# Mutations in an antibody Fv directed at a phage virion protein

The binder covers a mixed surface on a virion structural protein from an unclassified Caudoviricetes phage: helices bearing charged and nonpolar side chains, next to a strand and loop rich in arginine and lysine. All structures and binding effects described here are computational predictions, with no experimental measurement behind them.

Target sequence: MFASIKEWFRNHVRTIRIAKLEEKHRKDVKAFLDKIDKWGLTVRKGRVVGNAKDISISNDARVELEVEYKTIVWEHQQALKAL

Starting antibody Fv: VH: QVQLQQSGTELKKPGASVKISCKATGYYFEVYAMEWIKQRPGHGLEWIGEIQPYNGNTNYNENFKGKATFTANTSSNTVYMQLSSLTSEDSAVYYCARSDGFGTLEYWGQGTLVTVSA VL: DIVMTQSQKFMSTSVGDRVSVTCKASQNIGDDFAWYQEKPGQSPKTLIYSATTRASGVPDRFTGSASGTDFTLTITNVQSEDLAEYFCQQSDSDPDTFGGGTKLEIK

Predicted structure:
């Protein structure tokens, strides 16, 4: 078996695993965005903000949502690095 | 692998408009903001603004409101920036860059040179 | 707007040296700060984010540090490929703003 053929198979497996991680990440972020959209909220630069109008939400609840979002993104970055 | 491919060099007359495209290759286009950056030779970098493809929301630097307009096409993984009423001050290289979700510009396009000459 | 000041526009150094690029923010921005490298003929590349965290694939010889509103990019064992312009950026408050850049030349 040629070295280039072995390298092709390794790259193919890595490509598949990356695609699975990206699909999981997209689903996780979309589910989070869909959840907070129901309250008139979105995420911008890691911060939870109102869409067109400010929605009354406690600062503690807003921070909790921001941590949840940051965790989703951070865990995805770690999973990609581990490949 | 993430790549941002921008449209080619533009030569325009004052008063015209230009539309620059930025095509993302990858599978997470819609979940991160796309940023636009202006670079004039010798003048550094200016943030023009961003678009969130998930919801189409835009945020503009006040200095570029009325000048720049962002759109996104999620079916083609492409964002666009239109610059209107071009002047010599708009001659620059324009970058699209994908945010990491925390404000860092993680991946950059190759840049699009726009030249506006009378 | 938050002003990011890179007081040195040009720096000249030699392979193997240690060099520090500085950037000062006009107000407290916490760690919402990044360093970018722009090599000749290439688009910018992220070096450091969150003030001190090296981006993936960035050599250990690049180190970010912060003290109050003073931010420093330190390059040890400078290599010829480090010929570039270095920009700082804050993302704490809109609009995002960049330093004026520091061109590093290698003798």
């Amino acid at each position: 078996m040629f070295a280039s053929i072995k390298e092709w198979f390794r790259n193919h497996v890595r490509t598949i695993r990356i695609a699975k991680l990206e699909e999981k990440h997209r689903k996780d972020v979309k589910a989070f965005l869909d959840k907070i959209d129901k309250w008139g909220l979105t995420v911008r630069k890691g911060r939870v903000v109102g869409n067109a109008k400010d929605i009354s939400i406690s600062n503690d609840a807003r921070v909790e949502l921001e941590v949840e979002y940051k965790t989703i993104v951070w865990e995805h970055q770690q999973a990609l690095k581990a490949l | 692998q993430v790549q941002l491919q921008q449209s080619g060099t533009e030569l325009k007359k004052p008063g015209a408009s230009v539309k620059i495209s930025c095509k993302a290759t990858g599978y997470y286009f819609e979940v991160y903001a796309m940023e636009w950056i202006k670079q004039r030779p010798g003048h550094g970098l200016e943030w023009i603004g961003e678009i969130q493809p998930y919801n189409g929301n835009t945020n503009y630097n006040e200095n570029f409101k009325g000048k720049a307009t962002f759109t996104a096409n999620t079916s083609s993984n492409t964002v666009y920036m239109q610059l209107s009423s071009l002047t010599s001050e708009d001659s620059a290289v324009y970058y699209c860059a994908r945010s990491d979700g925390f404000g860092t510009l993680e991946y950059w396009g190759q840049g699009t040179l726009v030249t506006v000459s009378a | 707007d938050i002003v990011m000041t890179q007081s040195q526009k040009f720096m000249s150094t030699s392979v193997g040296d240690r060099v520090s690029v500085t950037c000062k923010a006009s107000q407290n921005i916490g760690d919402d700060f990044a360093w970018y490298q722009e090599k000749p003929g290439q688009s910018p590349k992220t070096l450091i984010y969150s003030a001190t965290t090296r981006a993936s694939g960035v050599p250990d010889r690049f180190t970010g540090s912060a003290s109050g509103t003073d931010f420093t990019l330190t390059i040890t064992n400078v290599q010829s490929e480090d010929l570039a312009e270095y920009f700082c950026q804050q993302s704490d408050s809109d609009p995002d703003t960049f330093g004026g850049g520091t061109k590093l030349e290698i003798k």

H: and L: mark the binder's heavy and light chains, and unprefixed residues belong to the target. Numbering runs sequentially along each chain rather than following an antibody scheme. Each variant is built on and compared with the parent, the best design up to that point.

## 1. H:Val31→Asp

H:Val31, in CDR-H1, rests against the helical residues Arg26 and Val29. With aspartate here, the predicted complex seems more loosely bound, and the parent stands. H:Asp31 keeps only the Val29 contact and forms no salt bridge with Arg26, while H:Tyr28 leaves Glu22. A carboxylate probably pays to shed water in this partly nonpolar spot and gains little in return.

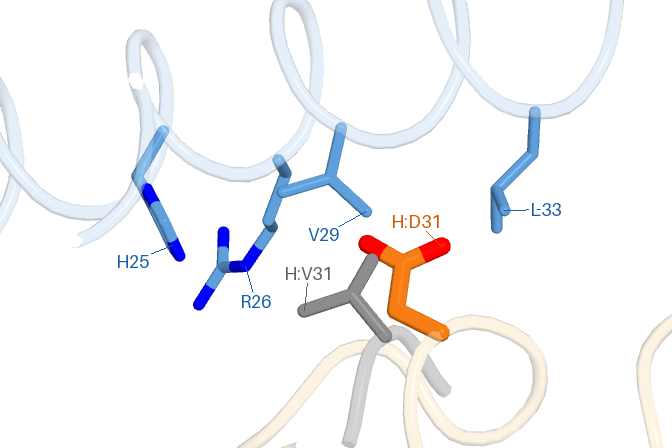
H:Val31→Asp near His25, Arg26, Val29 and Leu33, with the old side chain gray, the new one orange and target residues blue. Here and below, any dashes link polar atoms that lie close in one sampled model; the text follows the consensus of the predictions, so the two can differ.

## 2. H:Phe102→Lys

H:Phe102, in CDR-H3, lies against Gly46, Lys70 and Val73. With lysine, the predicted affinity falls, and the mutation is dropped. The model cannot place this variant reliably. Plausibly, a flexible cation is a poor substitute for a ring that spans loop and helix beside a target lysine.

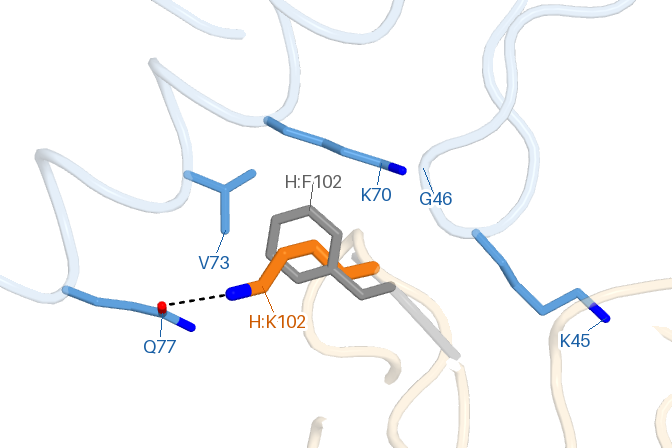
H:Phe102→Lys with Lys45, Gly46, Lys70, Val73 and Gln77.

## 3. H:Glu30→Arg + H:Glu50→Gln

H:Glu30 in CDR-H1 forms a salt bridge with Arg26, as H:Glu50 in CDR-H2 does with Arg44. Adding these mutations should make binding much weaker, so neither is kept. No trustworthy binding geometry emerges. Reversing one charge and removing the other likely spoils the match to the target's arginines, though their shares cannot be separated.

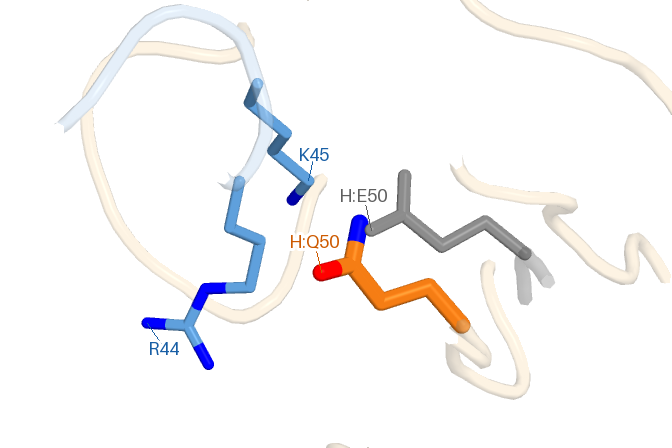
H:Glu50→Gln with Arg44 and Lys45.

## 4. H:Glu30→Asp + H:Asn59→Ser

H:Glu30 pairs with Arg26, and H:Asn59 in CDR-H2 leans on Arg44. For predicted binding, the combination is beneficial, and it becomes the parent. H:Asp30 preserves the salt bridge, H:Ser59 adds a hydrogen bond to Arg44, and H:Tyr32 gains one to Glu22. The shorter side chains may fit the arginines more neatly, but neither can be credited alone.

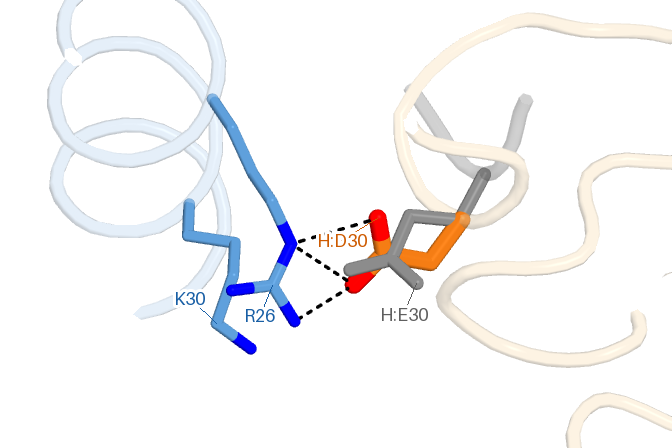
H:Glu30→Asp with Arg26 and Lys30.

## 5. H:Asn57→Lys + H:Ser99→Asp

H:Asn57 in CDR-H2 hydrogen-bonds to Asn51, whereas H:Ser99 in CDR-H3 has no persistent partner. With both mutations, the modelled complex seems more tightly bound, and both are carried forward. H:Lys57 lies along Thr42 and bonds to the Asn51 backbone, H:Asp99 grazes Lys45, and H:Phe102 picks up Trp74. Lysine's reach, extra negative charge near the basic loop, or both could be responsible.

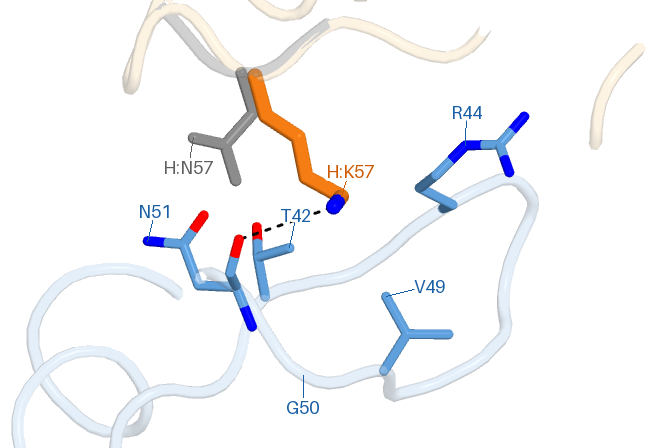
H:Asn57→Lys with Thr42, Arg44, Val49, Gly50 and Asn51.

## 6. H:Asp100→Phe + L:Tyr49→Trp

H:Asp100 in CDR-H3 hydrogen-bonds to Gln77, which the framework residue L:Tyr49 only brushes. With these substitutions, the computed affinity falls, and the parent is retained. Both new rings meet Gln77, and H:Phe100 also reaches Val73. However, the hydrogen bond disappears, H:Phe102 loses Trp74 and Gln77, and H:Lys57 leaves Thr42. The added bulk appears to displace existing contacts.

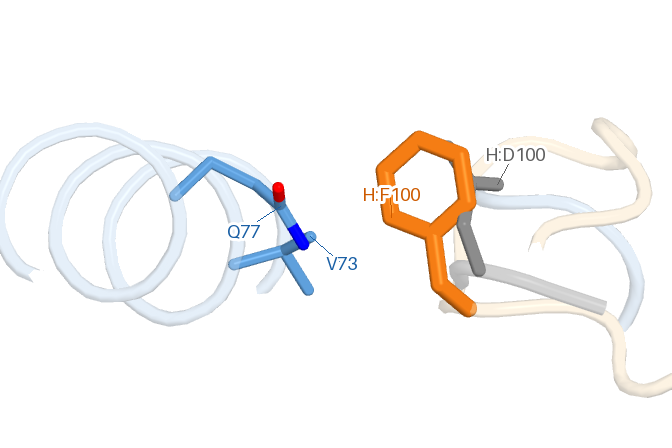
H:Asp100→Phe with Val73 and Gln77.

## 7. H:Asp100→Phe

Here H:Asp100, the hydrogen-bond partner of Gln77, changes alone. Adding this mutation should make binding weaker, and it is discarded. The ring touches Gln77, but the H:Phe102 contact with Trp74 and the H:Lys57 contact with Thr42 are again lost. This mutation thus suffices for a predicted loss, perhaps because a phenyl ring cannot replace a polar bond to the glutamine amide.

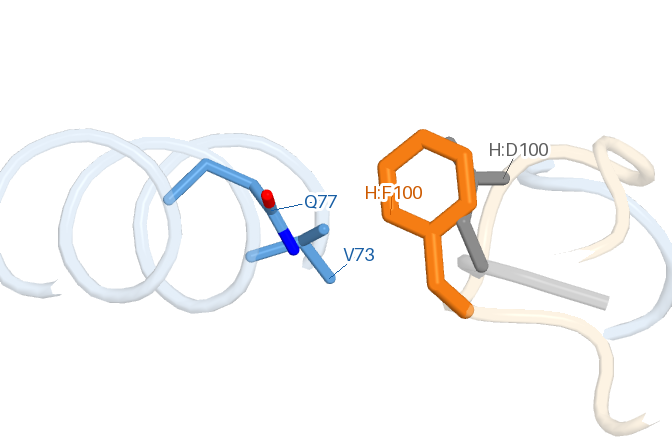
H:Asp100→Phe as a single mutation, with Val73 and Gln77.

## 8. H:Asp30→Gln + H:Tyr54→His

H:Asp30 is paired with Arg26. H:Tyr54, in CDR-H2, covers Leu33 and hydrogen-bonds to the side chain and backbone of Asp34. For predicted binding, the double mutation is very harmful, and the parent stays. H:Gln30 has no lasting partner, H:His54 merely skims Leu33 and Thr42, and H:Tyr28 and H:Tyr32 lose contacts with the helix. Histidine may be too short to serve both Leu33 and Asp34, although its effect is not isolated.

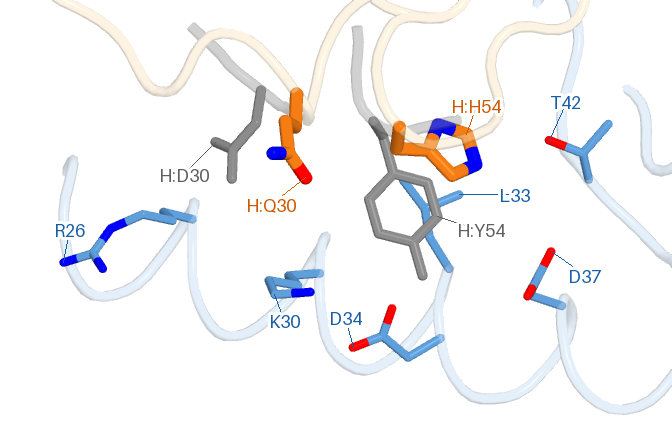
H:Asp30→Gln + H:Tyr54→His with Arg26, Lys30, Leu33, Asp34, Asp37 and Thr42.

## 9. H:Tyr28→Phe + H:Asp30→Pro

In CDR-H1, H:Tyr28 lies across Glu22, Glu23 and Arg26, and H:Asp30 pairs with Arg26. With these mutations, the predicted complex seems far more loosely bound, and neither is adopted. Both positions disengage, and H:Val31 loses Arg26. Proline's backbone constraint may reshape the loop, but the missing hydroxyl could also contribute.

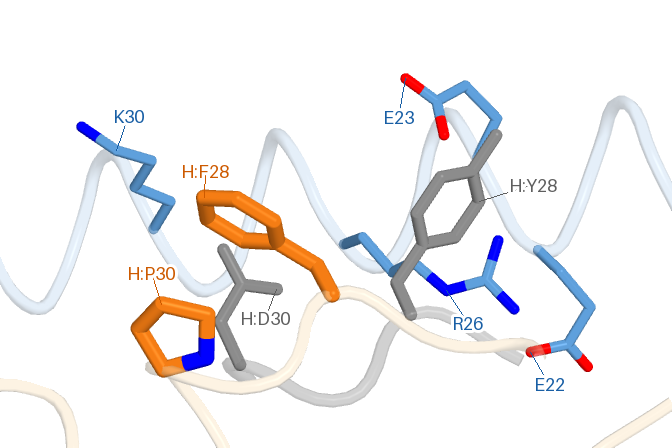
H:Tyr28→Phe + H:Asp30→Pro with Glu22, Glu23, Arg26 and Lys30.

## 10. H:Phe29→Ile

H:Phe29 sits in CDR-H1 without steadily touching the target. With isoleucine, the predicted affinity rises, giving a new parent. H:Ile29 makes no regular contact either. Elsewhere, H:Tyr32 switches its hydrogen bond from Glu22 to His25 and H:Phe102 gains Gly46 and Tyr69, while H:Gln52 and H:Asn55 lose bonds to Thr42. These exchanges do not clearly explain the gain, which may arise from altered packing beneath the loop.

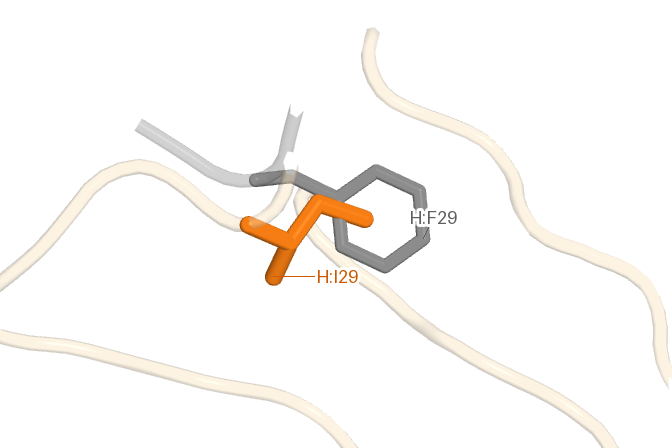
H:Phe29→Ile, with no target residue close enough to be drawn.

## 11. L:Ala55→Asn

L:Ala55, in CDR-L2, has no consistent target contact. Adding asparagine should leave binding about the same, so the parent is unchanged. L:Asn55 also stays clear of the target, which probably explains the tolerance. The salt bridge from L:Asp92 to Arg47 lapses without evident cost.

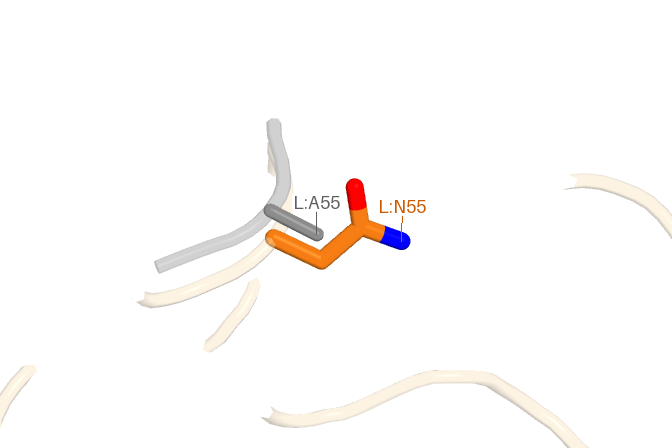
L:Ala55→Asn, with no target residue within drawing range.

## 12. H:Phe102→Pro + L:Asp96→Lys

H:Phe102 now contacts Gly46, Tyr69, Lys70 and Val73, and L:Asp96 in CDR-L3 forms a salt bridge with Lys45. For modelled binding, this pair is strongly harmful and is set aside. H:Pro102 leaves the patch, the backbone hydrogen bond between H:Gly101 and Gly46 breaks, and L:Lys96 scarcely meets Lys45. Lost aromatic packing, a distorted loop and repulsion between lysines are all plausible causes.

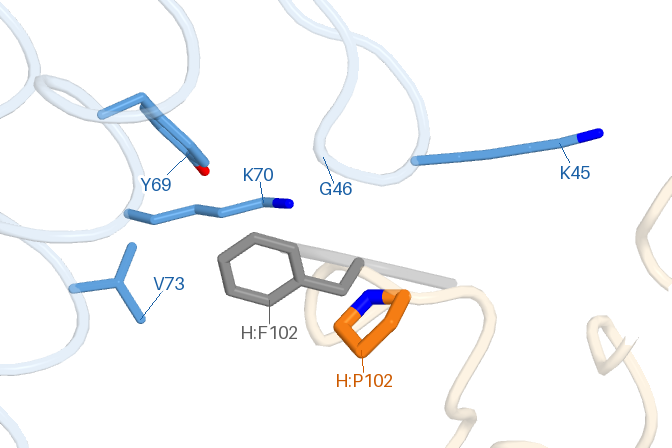
H:Phe102→Pro with Lys45, Gly46, Tyr69, Lys70 and Val73.

## 13. H:Tyr28→Phe + H:Tyr54→Ile

H:Tyr28 rests on Glu22, Glu23 and Arg26, while H:Tyr54 engages Leu33 and Asp34. With both replaced, the computed complex seems more loosely bound, and the parent stands. H:Phe28 keeps the tyrosine's contacts, so its withdrawal in variant 9 is not inevitable. H:Ile54 touches Lys30 and Leu33 but cannot hydrogen-bond to Asp34, making it the likelier, though unproven, cause.

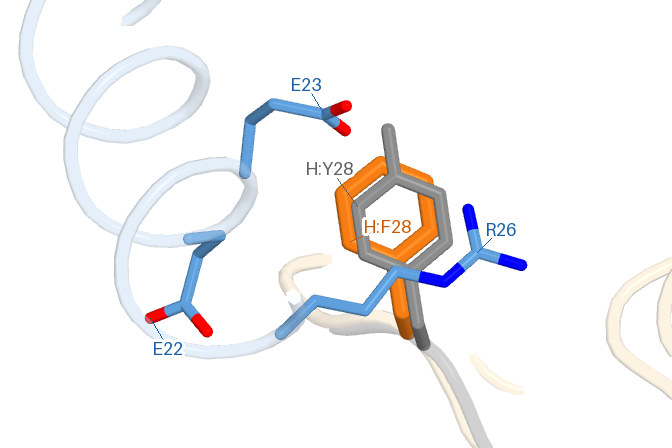
H:Tyr28→Phe with Glu22, Glu23 and Arg26.

## 14. H:Tyr27→Asn + H:Gly103→Thr

H:Tyr27 in CDR-H1 lightly touches Glu22, as H:Gly103 in CDR-H3 does Lys45. With these mutations, the expected affinity falls, and both are dropped. H:Asn27 settles against Glu22, but H:Thr103 finds no partner, H:Phe102 loses Gly46 and Tyr69, and H:Tyr32 loses its bond to His25. A branched residue in place of glycine may unseat the neighbouring phenylalanine, or the lost tyrosine may have supported CDR-H1.

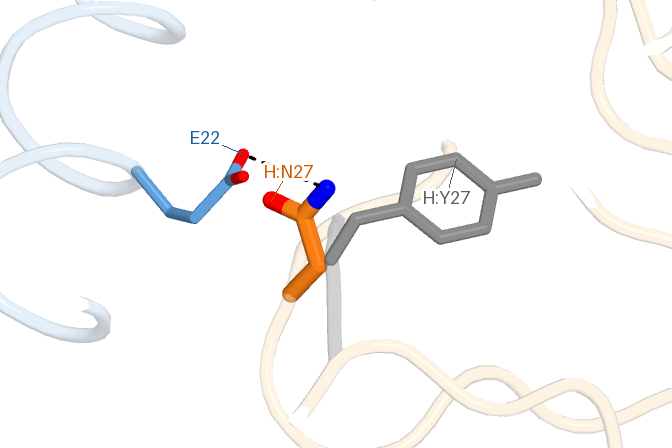
H:Tyr27→Asn with Glu22.

## 15. H:Tyr32→Trp + H:Phe102→His

H:Tyr32 in CDR-H1 both contacts and hydrogen-bonds to His25, and H:Phe102 spans Gly46, Tyr69, Lys70 and Val73. Adding these mutations should make binding weaker, so the parent is kept. H:Trp32 stays against His25 without the hydrogen bond, and H:His102 retains only Lys70. Aromaticity alone seems insufficient at one or both sites, where the hydroxyl and the nonpolar phenyl ring may matter.

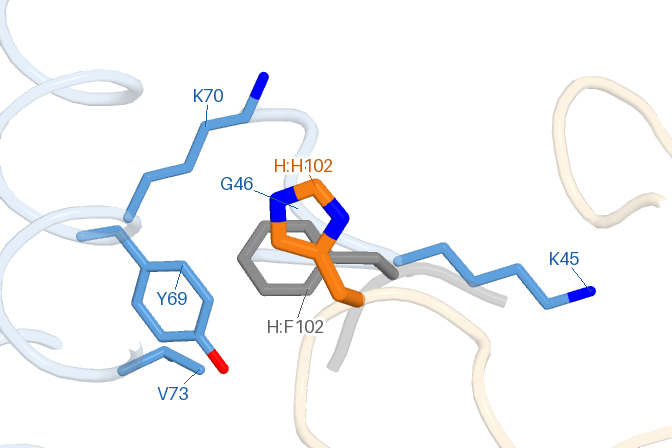
H:Phe102→His with Lys45, Gly46, Tyr69, Lys70 and Val73.

## 16. H:Tyr27→Asn + L:Asp94→Gln

H:Tyr27 brushes Glu22, and L:Asp94 in CDR-L3 forms salt bridges with Arg44 and Lys45. For predicted binding, the combination is very harmful, and it is not retained. L:Gln94 simply rests on Arg44, and H:Asn27 meets Glu22. The binder also shifts, bringing H:Ile29 onto the helix as H:Tyr28 and H:Val31 lose Arg26. Variant 14 shares H:Tyr27→Asn and suffers less, which points to the lost charge without isolating it.

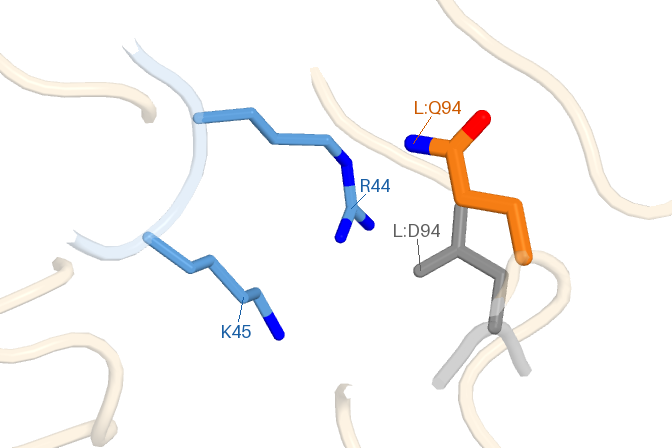
L:Asp94→Gln with Arg44 and Lys45.

## 17. H:Asp30→Gln

H:Asp30 forms a salt bridge with Arg26. With glutamine alone, the predicted complex seems about as tightly bound, and the parent remains. H:Gln30 lies against Arg26, so the charge pair appears dispensable here. This casts suspicion on H:Tyr54→His in variant 8, although that variant has a different parent.

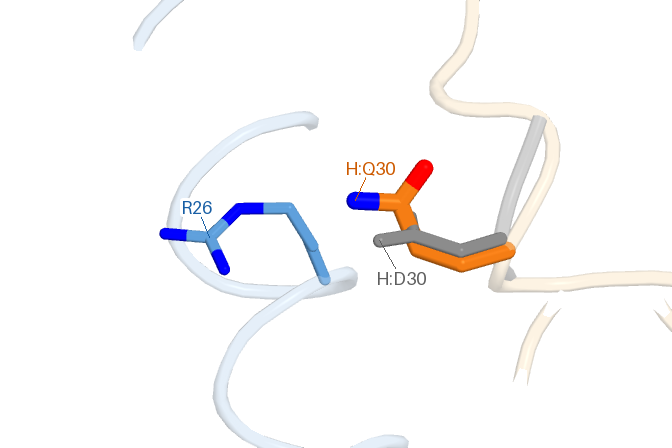
H:Asp30→Gln with Arg26.

## The resulting design

The best design is variant 10, which carries H:Phe29→Ile + H:Glu30→Asp + H:Asn57→Lys + H:Asn59→Ser + H:Ser99→Asp and an unchanged light chain. It is predicted to bind far better than the starting Fv, with a confidently modelled interface.

Final sequence: VH: QVQLQQSGTELKKPGASVKISCKATGYYIDVYAMEWIKQRPGHGLEWIGEIQPYNGKTSYNENFKGKATFTANTSSNTVYMQLSSLTSEDSAVYYCARDDGFGTLEYWGQGTLVTVSA VL: DIVMTQSQKFMSTSVGDRVSVTCKASQNIGDDFAWYQEKPGQSPKTLIYSATTRASGVPDRFTGSASGTDFTLTITNVQSEDLAEYFCQQSDSDPDTFGGGTKLEIK

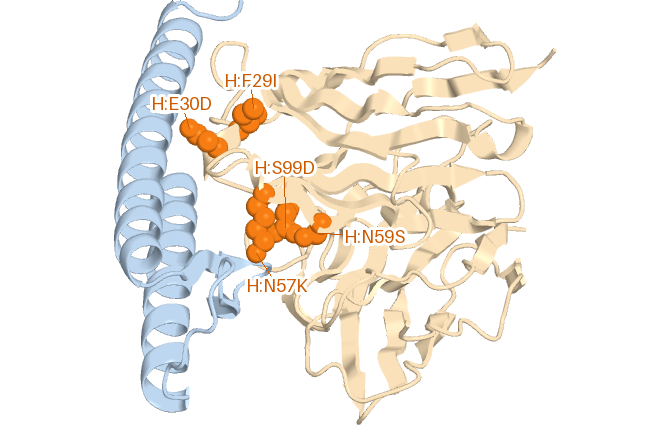
The final complex, with the target pale blue, the binder pale orange and side chains that differ from the start as orange spheres.

## What the predictions favor

Around Arg44, Lys45 and Arg47, the predictions favor carboxylates. H:Glu50 and L:Asp94 meet Arg44, L:Asp94 and L:Asp96 meet Lys45, and L:Asp32 and L:Asp92 meet Arg47. Every variant that neutralizes or reverses H:Glu50, L:Asp94 or L:Asp96 fares much worse, though always alongside another mutation. Nearby, a small hydroxyl at H:59 and a long lysine at H:57 each belong to a favorable pair.

In CDR-H3, the preferred arrangement is phenylalanine at H:102 against Gly46, Tyr69, Lys70 and Val73, with H:Gly101 bonding to the Gly46 backbone. Aspartate is favored over phenylalanine at H:100.

Along the helix from Glu22 to Asp34, the models favor a ring at H:28, nonpolar valine at H:31, and tyrosines at H:32 and H:54 that combine packing with hydrogen bonding. H:30 accepts aspartate or neutral glutamine, and isoleucine improves on phenylalanine at H:29 without steady target contact.

The changes to avoid, on these predictions, are lost negative charge opposite Arg44 and Lys45, proline at H:30 or H:102, charge at H:31 or H:102, and added bulk that displaces existing contacts.